# Designing a minibinder for a MORN repeat protein

The target is a MORN repeat protein from Halteria grandinella.

Target sequence: MLDGKRDGYGIVYCTSTNNDAWLYECEWKQGSPINNGRFIWIYGVKKWNQWEGPLMSDYLLTGTGSWQDEDRYSYQGQFKQGRFHGQGKYIYPNGDFYQGEWMNNNRTGQGRFTNPNVTSYDGQQKEEKQVGVHKYYEKQGVLTKKQDHK

Starting binder: NKLLELIEKKQKDFKNNKEFQKFLKELKKKVDKYSKEELIEFIEEGKEEFLEKAFKAAAAAKGGSPDALIYIAMAFALFDILEEQ

All structures and binding changes here are computed predictions, not measurements.

## Glu48Gln + Ala77Trp

Is this variant predicted to bind worse than the template, the best design so far, which here is the starting binder?

Yes, it is. Residue 48, in binder helix 3, grazes target Thr17 either way. In helix 4, tryptophan rests against target Tyr59, which alanine only brushed. The contacts do not explain the loss.

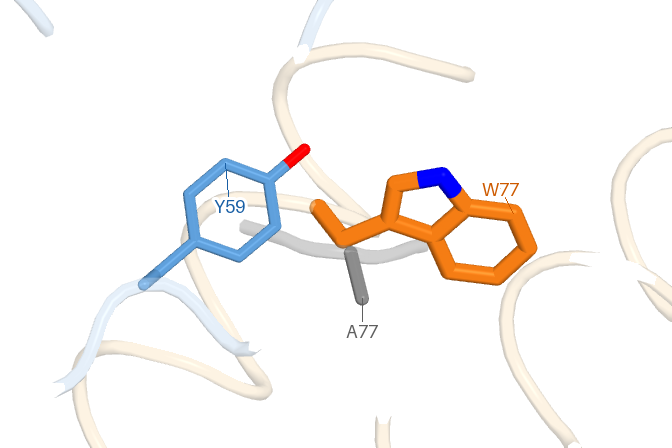
Ala77Trp beside target Tyr59, with the old side chain gray, the new one orange and target residues blue. Only one of the repeated predictions is pictured each time, with dashes for its possible hydrogen bonds; the description keeps to bonds found in a majority of the models.

## Gly64Asp + Glu83Trp

Does this pair compromise predicted binding relative to the template?

Yes, severely, and the variant cannot be placed reliably on the target. The binder's loop residue Gly64 lay near target Asn49, Trp67 and Asp69, where aspartate might be crowded or repelled. Tryptophan cannot replace the salt bridge from Glu83, in helix 4, to target Arg6. Either swap could be responsible.

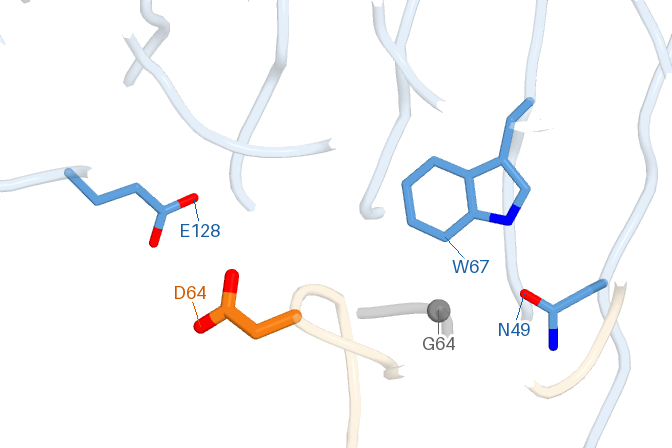
Gly64Asp, overlaid on the template's pose, with target Asn49, Trp67 and Glu128.

## Phe76Ala + Asp80Asn

Following these swaps, how does predicted binding compare with the template's?

It is better, and this variant becomes the template. In helix 4, Phe76 touched target Val12, Cys14, Tyr24, Trp28 and Tyr59, while alanine meets Trp22, Tyr24 and Tyr59. Asn80 gives up aspartate's salt bridge to target Arg6 and hydrogen bond to Tyr59.

Elsewhere, binder Phe79 replaces Leu51 against target Trp22, and binder Lys9 and Asp13 reach target Gln30 and Ser32, respectively. Removing a bulky ring may let the helix settle better, though neither swap is tested alone.

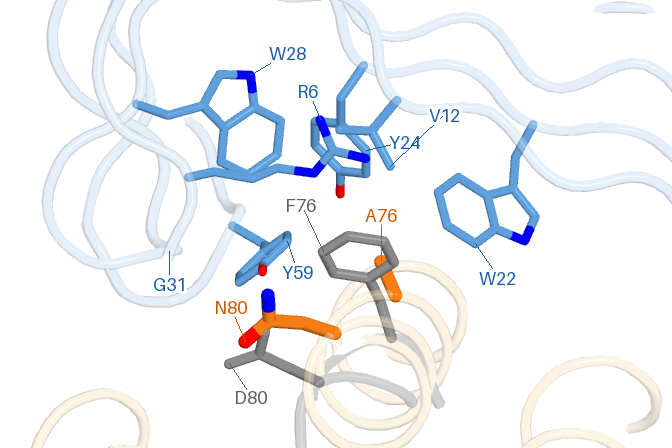
Phe76Ala + Asp80Asn among target Arg6, Trp22, Tyr24 and Tyr59.

## Asp13Tyr + Lys62Arg

Do these swaps tend to improve or spoil predicted binding?

They tend to spoil it. In helix 1, Tyr13 still touches target Ser57 but lacks aspartate's hydrogen bonds to Ser32 and Ser57. Binder Lys9 also leaves target Gln30 and Ser32 and approaches the like-charged Lys5. In the loop, Arg62 meets target Tyr73, where lysine had no lasting partner. The lost polar contacts may outweigh that gain.

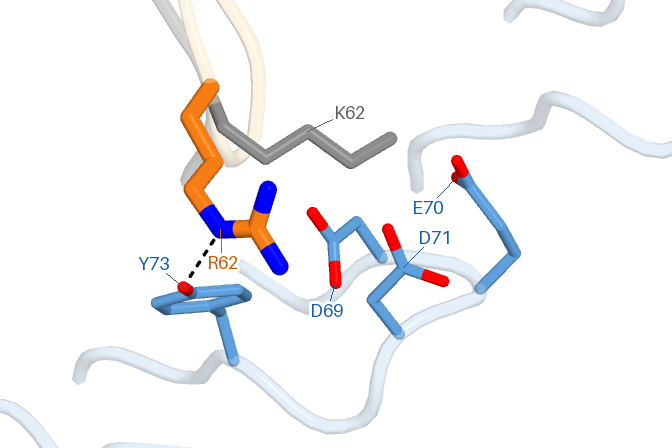
Lys62Arg near target Asp69, Glu70, Asp71 and Tyr73.

## Lys62Glu + Ala73Val

Is the binder expected to bind worse than the template after these swaps?

Yes, it is. Glu62 gains contact with target Tyr73, and Val73, in binder helix 4, keeps alanine's partners, target Tyr59 and Leu60. Branched valine may fit poorly, or glutamate may be repelled by the target's nearby acidic residues, but the contacts do not decide this.

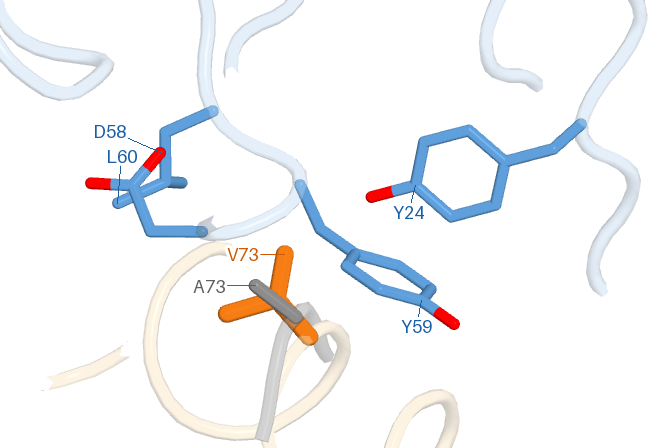
Ala73Val with target Tyr24, Asp58, Tyr59 and Leu60.

## Asp67Ala + Ala73Ile

Does this pair of helix 4 swaps compromise predicted binding?

Yes, drastically, leaving no trustworthy model of the complex. Alanine removes the charge that paired binder Asp67 with target Arg83. Isoleucine adds still more bulk than valine where Ala73 met target Tyr59 and Leu60. Crowding would fit both results, but the lost salt bridge may matter too.

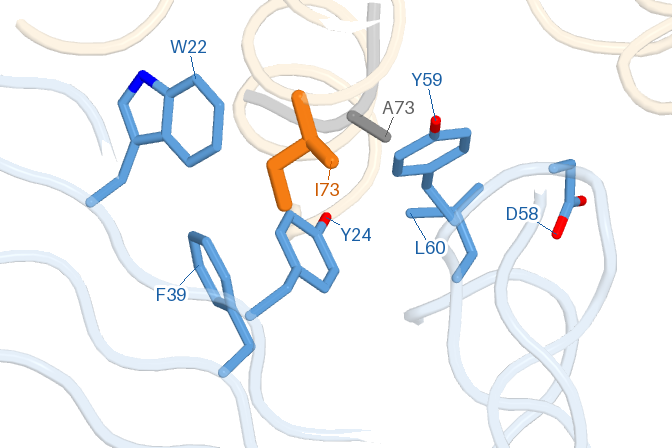
Ala73Ile, overlaid on the template's pose, with target Tyr24, Phe39, Tyr59 and Leu60.

## Ala76Val

Following this swap, how does modelled binding compare with the template's?

It is worse. Valine touches the same target rings as alanine: Trp22, Tyr24 and Tyr59. It adds bulk without new partners and is less suited to a helix, so the likely cost is a strained fit or a less stable helix 4.

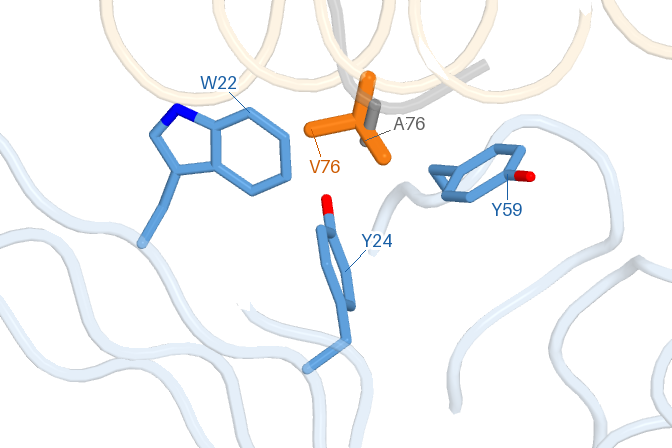
Ala76Val against target Trp22, Tyr24 and Tyr59.

## Phe55Lys

Does this swap tend to improve or spoil predicted binding?

It tends to improve it, and the variant becomes the template. Phe55, in helix 3, lay against target Trp41 and Tyr43. Lysine gives up Tyr43, keeps Trp41 and forms a salt bridge with target Asp20. It probably suits this spot because its long hydrocarbon stem can lie along a ring while its charged tip reaches the acid.

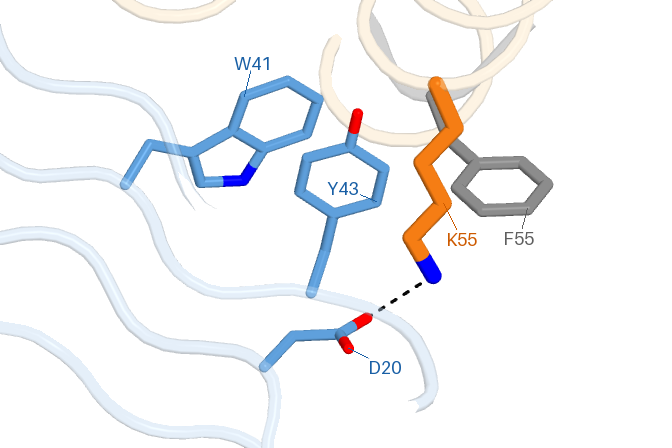
Phe55Lys with target Asp20, Trp41 and Tyr43.

## Lys55Tyr + Asn80Asp

Is this variant predicted to bind worse than the template?

Yes, it is. Tyr55 regains target Tyr43 and trades the salt bridge with Asp20 for a hydrogen bond. Asp80 recovers its bonds to target Arg6 and Tyr59, and binder Lys10 also hydrogen-bonds to Tyr59. These additions do not yield a better prediction, perhaps because the positive charge at 55 is worth more, although Asp80 could share the blame.

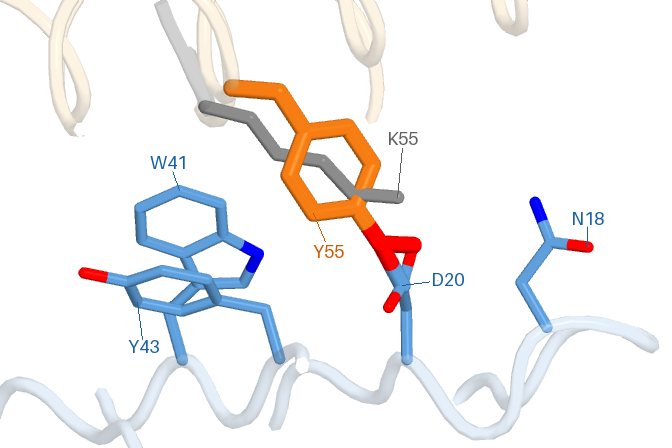
Lys55Tyr with target Asn18, Asp20, Trp41 and Tyr43.

## Ala76Glu

Does this swap compromise modelled binding relative to the template?

Yes, it does. Glutamate forms a salt bridge with target Arg6 and a hydrogen bond with Trp22, while still touching Tyr24 and Tyr59. However, binder Phe79 loses target Trp22, and binder Asp13 loses its bond to target Ser32. As with valine, a larger side chain seems unwelcome, and burying a charge among rings may add to the cost.

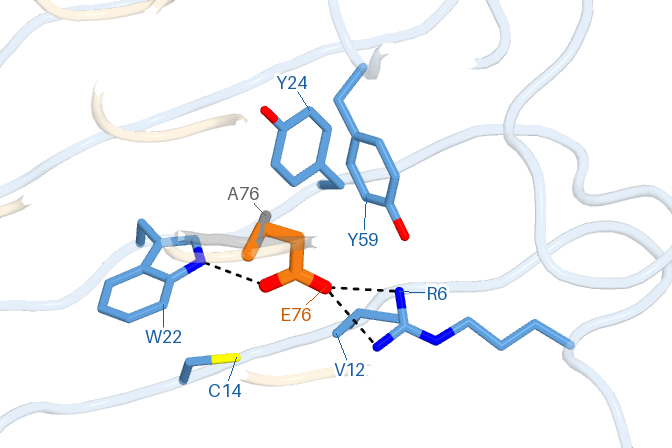
Ala76Glu among target Arg6, Trp22, Tyr24 and Tyr59.

## Lys62Ser + Ile72Met

Following these swaps, how does predicted binding compare with the template's?

It is better, so both are carried into the template. Ser62, in the loop, lightly touches target Tyr73 and Tyr90. Met72, in helix 4, keeps isoleucine's partners, target Trp22, Phe39 and Trp41. Flexible methionine may mold to those rings more easily, but the contacts change too little to show which swap helps.

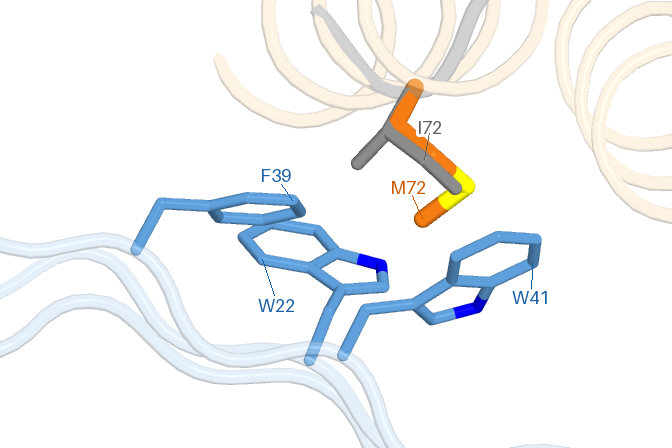
Ile72Met against target Trp22, Phe39 and Trp41.

## Glu84Ala

Does this swap tend to improve or spoil predicted binding?

It seems to do neither, so the template stays. Near the end of helix 4, Glu84 lay against target Lys5, whereas alanine just skims Gly4. Binder Lys10 and Ala77 gain contacts with target Tyr59, and binder Asn80 hydrogen-bonds to the backbone of target Gly31. Either Glu84 contributes little or these gains offset its loss.

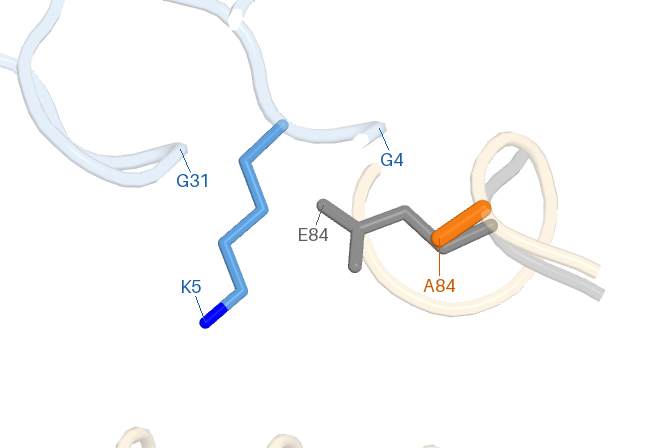
Glu84Ala near target Gly4, Lys5 and Gly31.

## Leu69Ala + Met72Ile

Is this variant expected to bind worse than the template?

No, it should bind about the same, and the template is kept. In helix 4, Leu69 touched target Phe39, Trp51, Leu60 and Gly82, of which alanine keeps only Trp51. Ile72 meets the same rings as methionine, and binder Asp67 gains a hydrogen bond to target Asn105. Neither Leu69 nor Met72 appears essential, though the swaps could mask each other's effects.

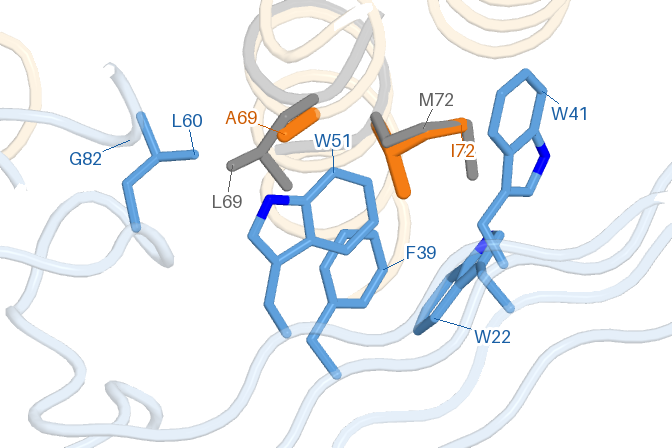
Leu69Ala + Met72Ile with target Trp22, Phe39, Trp41, Trp51 and Leu60.

## Ala73Ser + Ala77Leu

Does this pair compromise predicted binding?

Yes, by a wide margin. Ser73 still meets target Tyr59 and Leu60, and Leu77 now presses on Tyr59. In helix 1, binder Lys9 loses target Gln30, and Lys10 takes over from Asp13 in bonding to target Ser32. A hydroxyl may be ill suited to this nonpolar patch, or bulk at 77 may shift the binder, which would also fit the earlier tryptophan result.

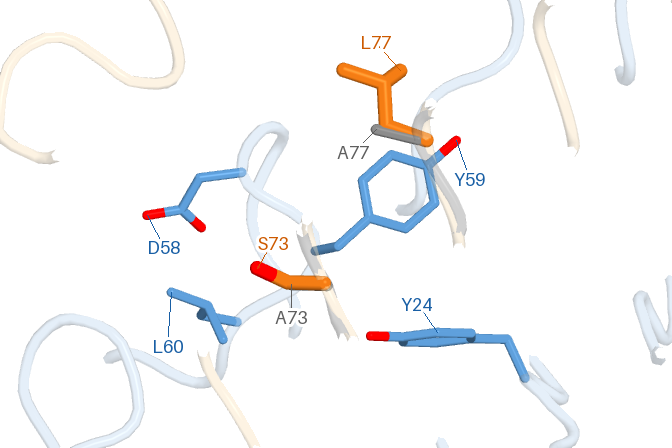
Ala73Ser + Ala77Leu with target Tyr24, Asp58, Tyr59 and Leu60.

## Leu51Asn

Following this swap, how does modelled binding compare with the template's?

It is comparable, and the template is unchanged. Leu51, in helix 3, only grazes target Trp22 in the template, and asparagine has no consistent partner. A position so marginal presumably has little to lose by turning polar.

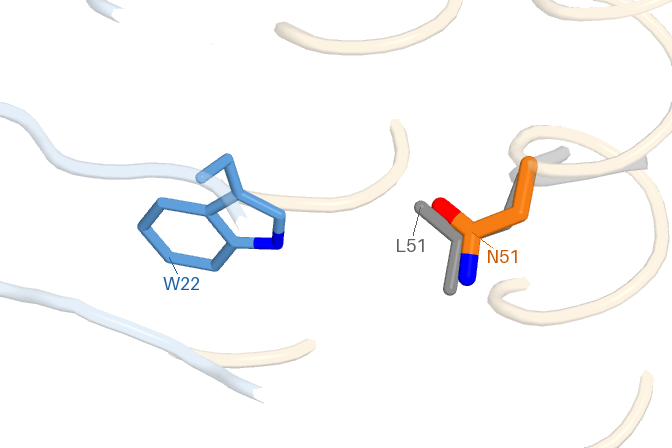
Leu51Asn near target Trp22.

## Lys9Leu + Met72Phe

Do these swaps tend to improve or spoil predicted binding?

They spoil it badly. In helix 1, leucine cannot form lysine's hydrogen bond to target Ser32 and hardly reaches Gln30. Phe72 still touches target Trp22, Phe39 and Trp41, but binder Ala54 loses contact with Trp41. The rigid ring may prop the surfaces apart, though its effect cannot be separated from the loss of Lys9.

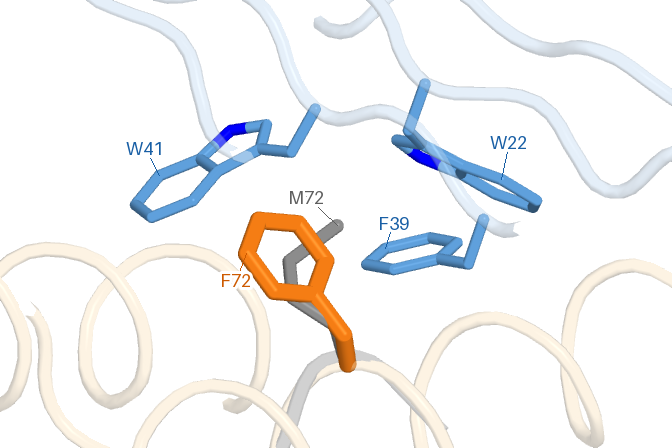
Met72Phe against target Trp22, Phe39 and Trp41.

## The best design

The best design carries Phe55Lys + Lys62Ser + Ile72Met + Phe76Ala + Asp80Asn. It is predicted to bind far better than the starting binder, with a confidently modelled interface.

Its sequence: NKLLELIEKKQKDFKNNKEFQKFLKELKKKVDKYSKEELIEFIEEGKEEFLEKAKKAAAAASGGSPDALIYMAMAAALFNILEEQ

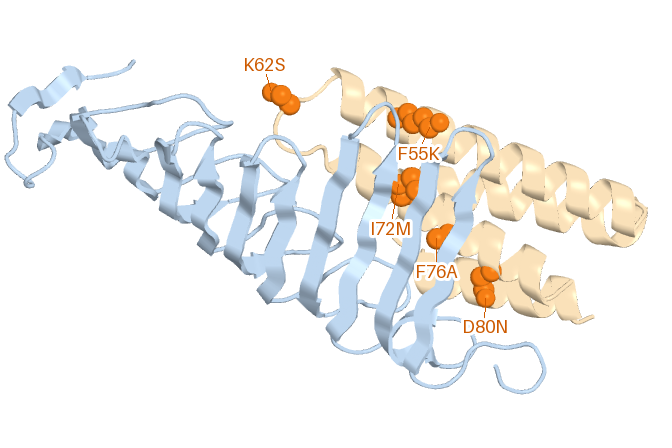
The whole final complex, with the target pale blue, the binder pale orange and side chains that differ from the start as orange spheres.

## What this target wants from a binder

The predictions favor a helix 4 that fits closely against the target's aromatic surface. Binder position 72 suits methionine or isoleucine against target Trp22, Phe39 and Trp41, and binder Phe79 covers target Val12, Cys14 and Trp22. Position 76 favors alanine over valine or glutamate. Alanine also looks safest at 73 and 77, beside target Tyr59, though those were changed only in pairs. Binder Ala54, Ala58 and Ala68 add small nonpolar contacts with target Trp41.

Around this core, the predictions favor matched polar partners, most clearly binder Lys55 with target Asp20. The best design also pairs binder Lys9 with target Ser32, Asp13 with Ser32 and Ser57, and Glu83 with Arg6. Binder positions 51 and 84, and possibly 69, look tolerant.

The models argue against bulk at 73, 76 and 77, a ring at 55 or 72, and disturbing Lys9, Asp13, Gly64, Asp67 or Glu83, although most of these warnings rest on paired swaps. Extra contacts alone are no guarantee of better predicted binding.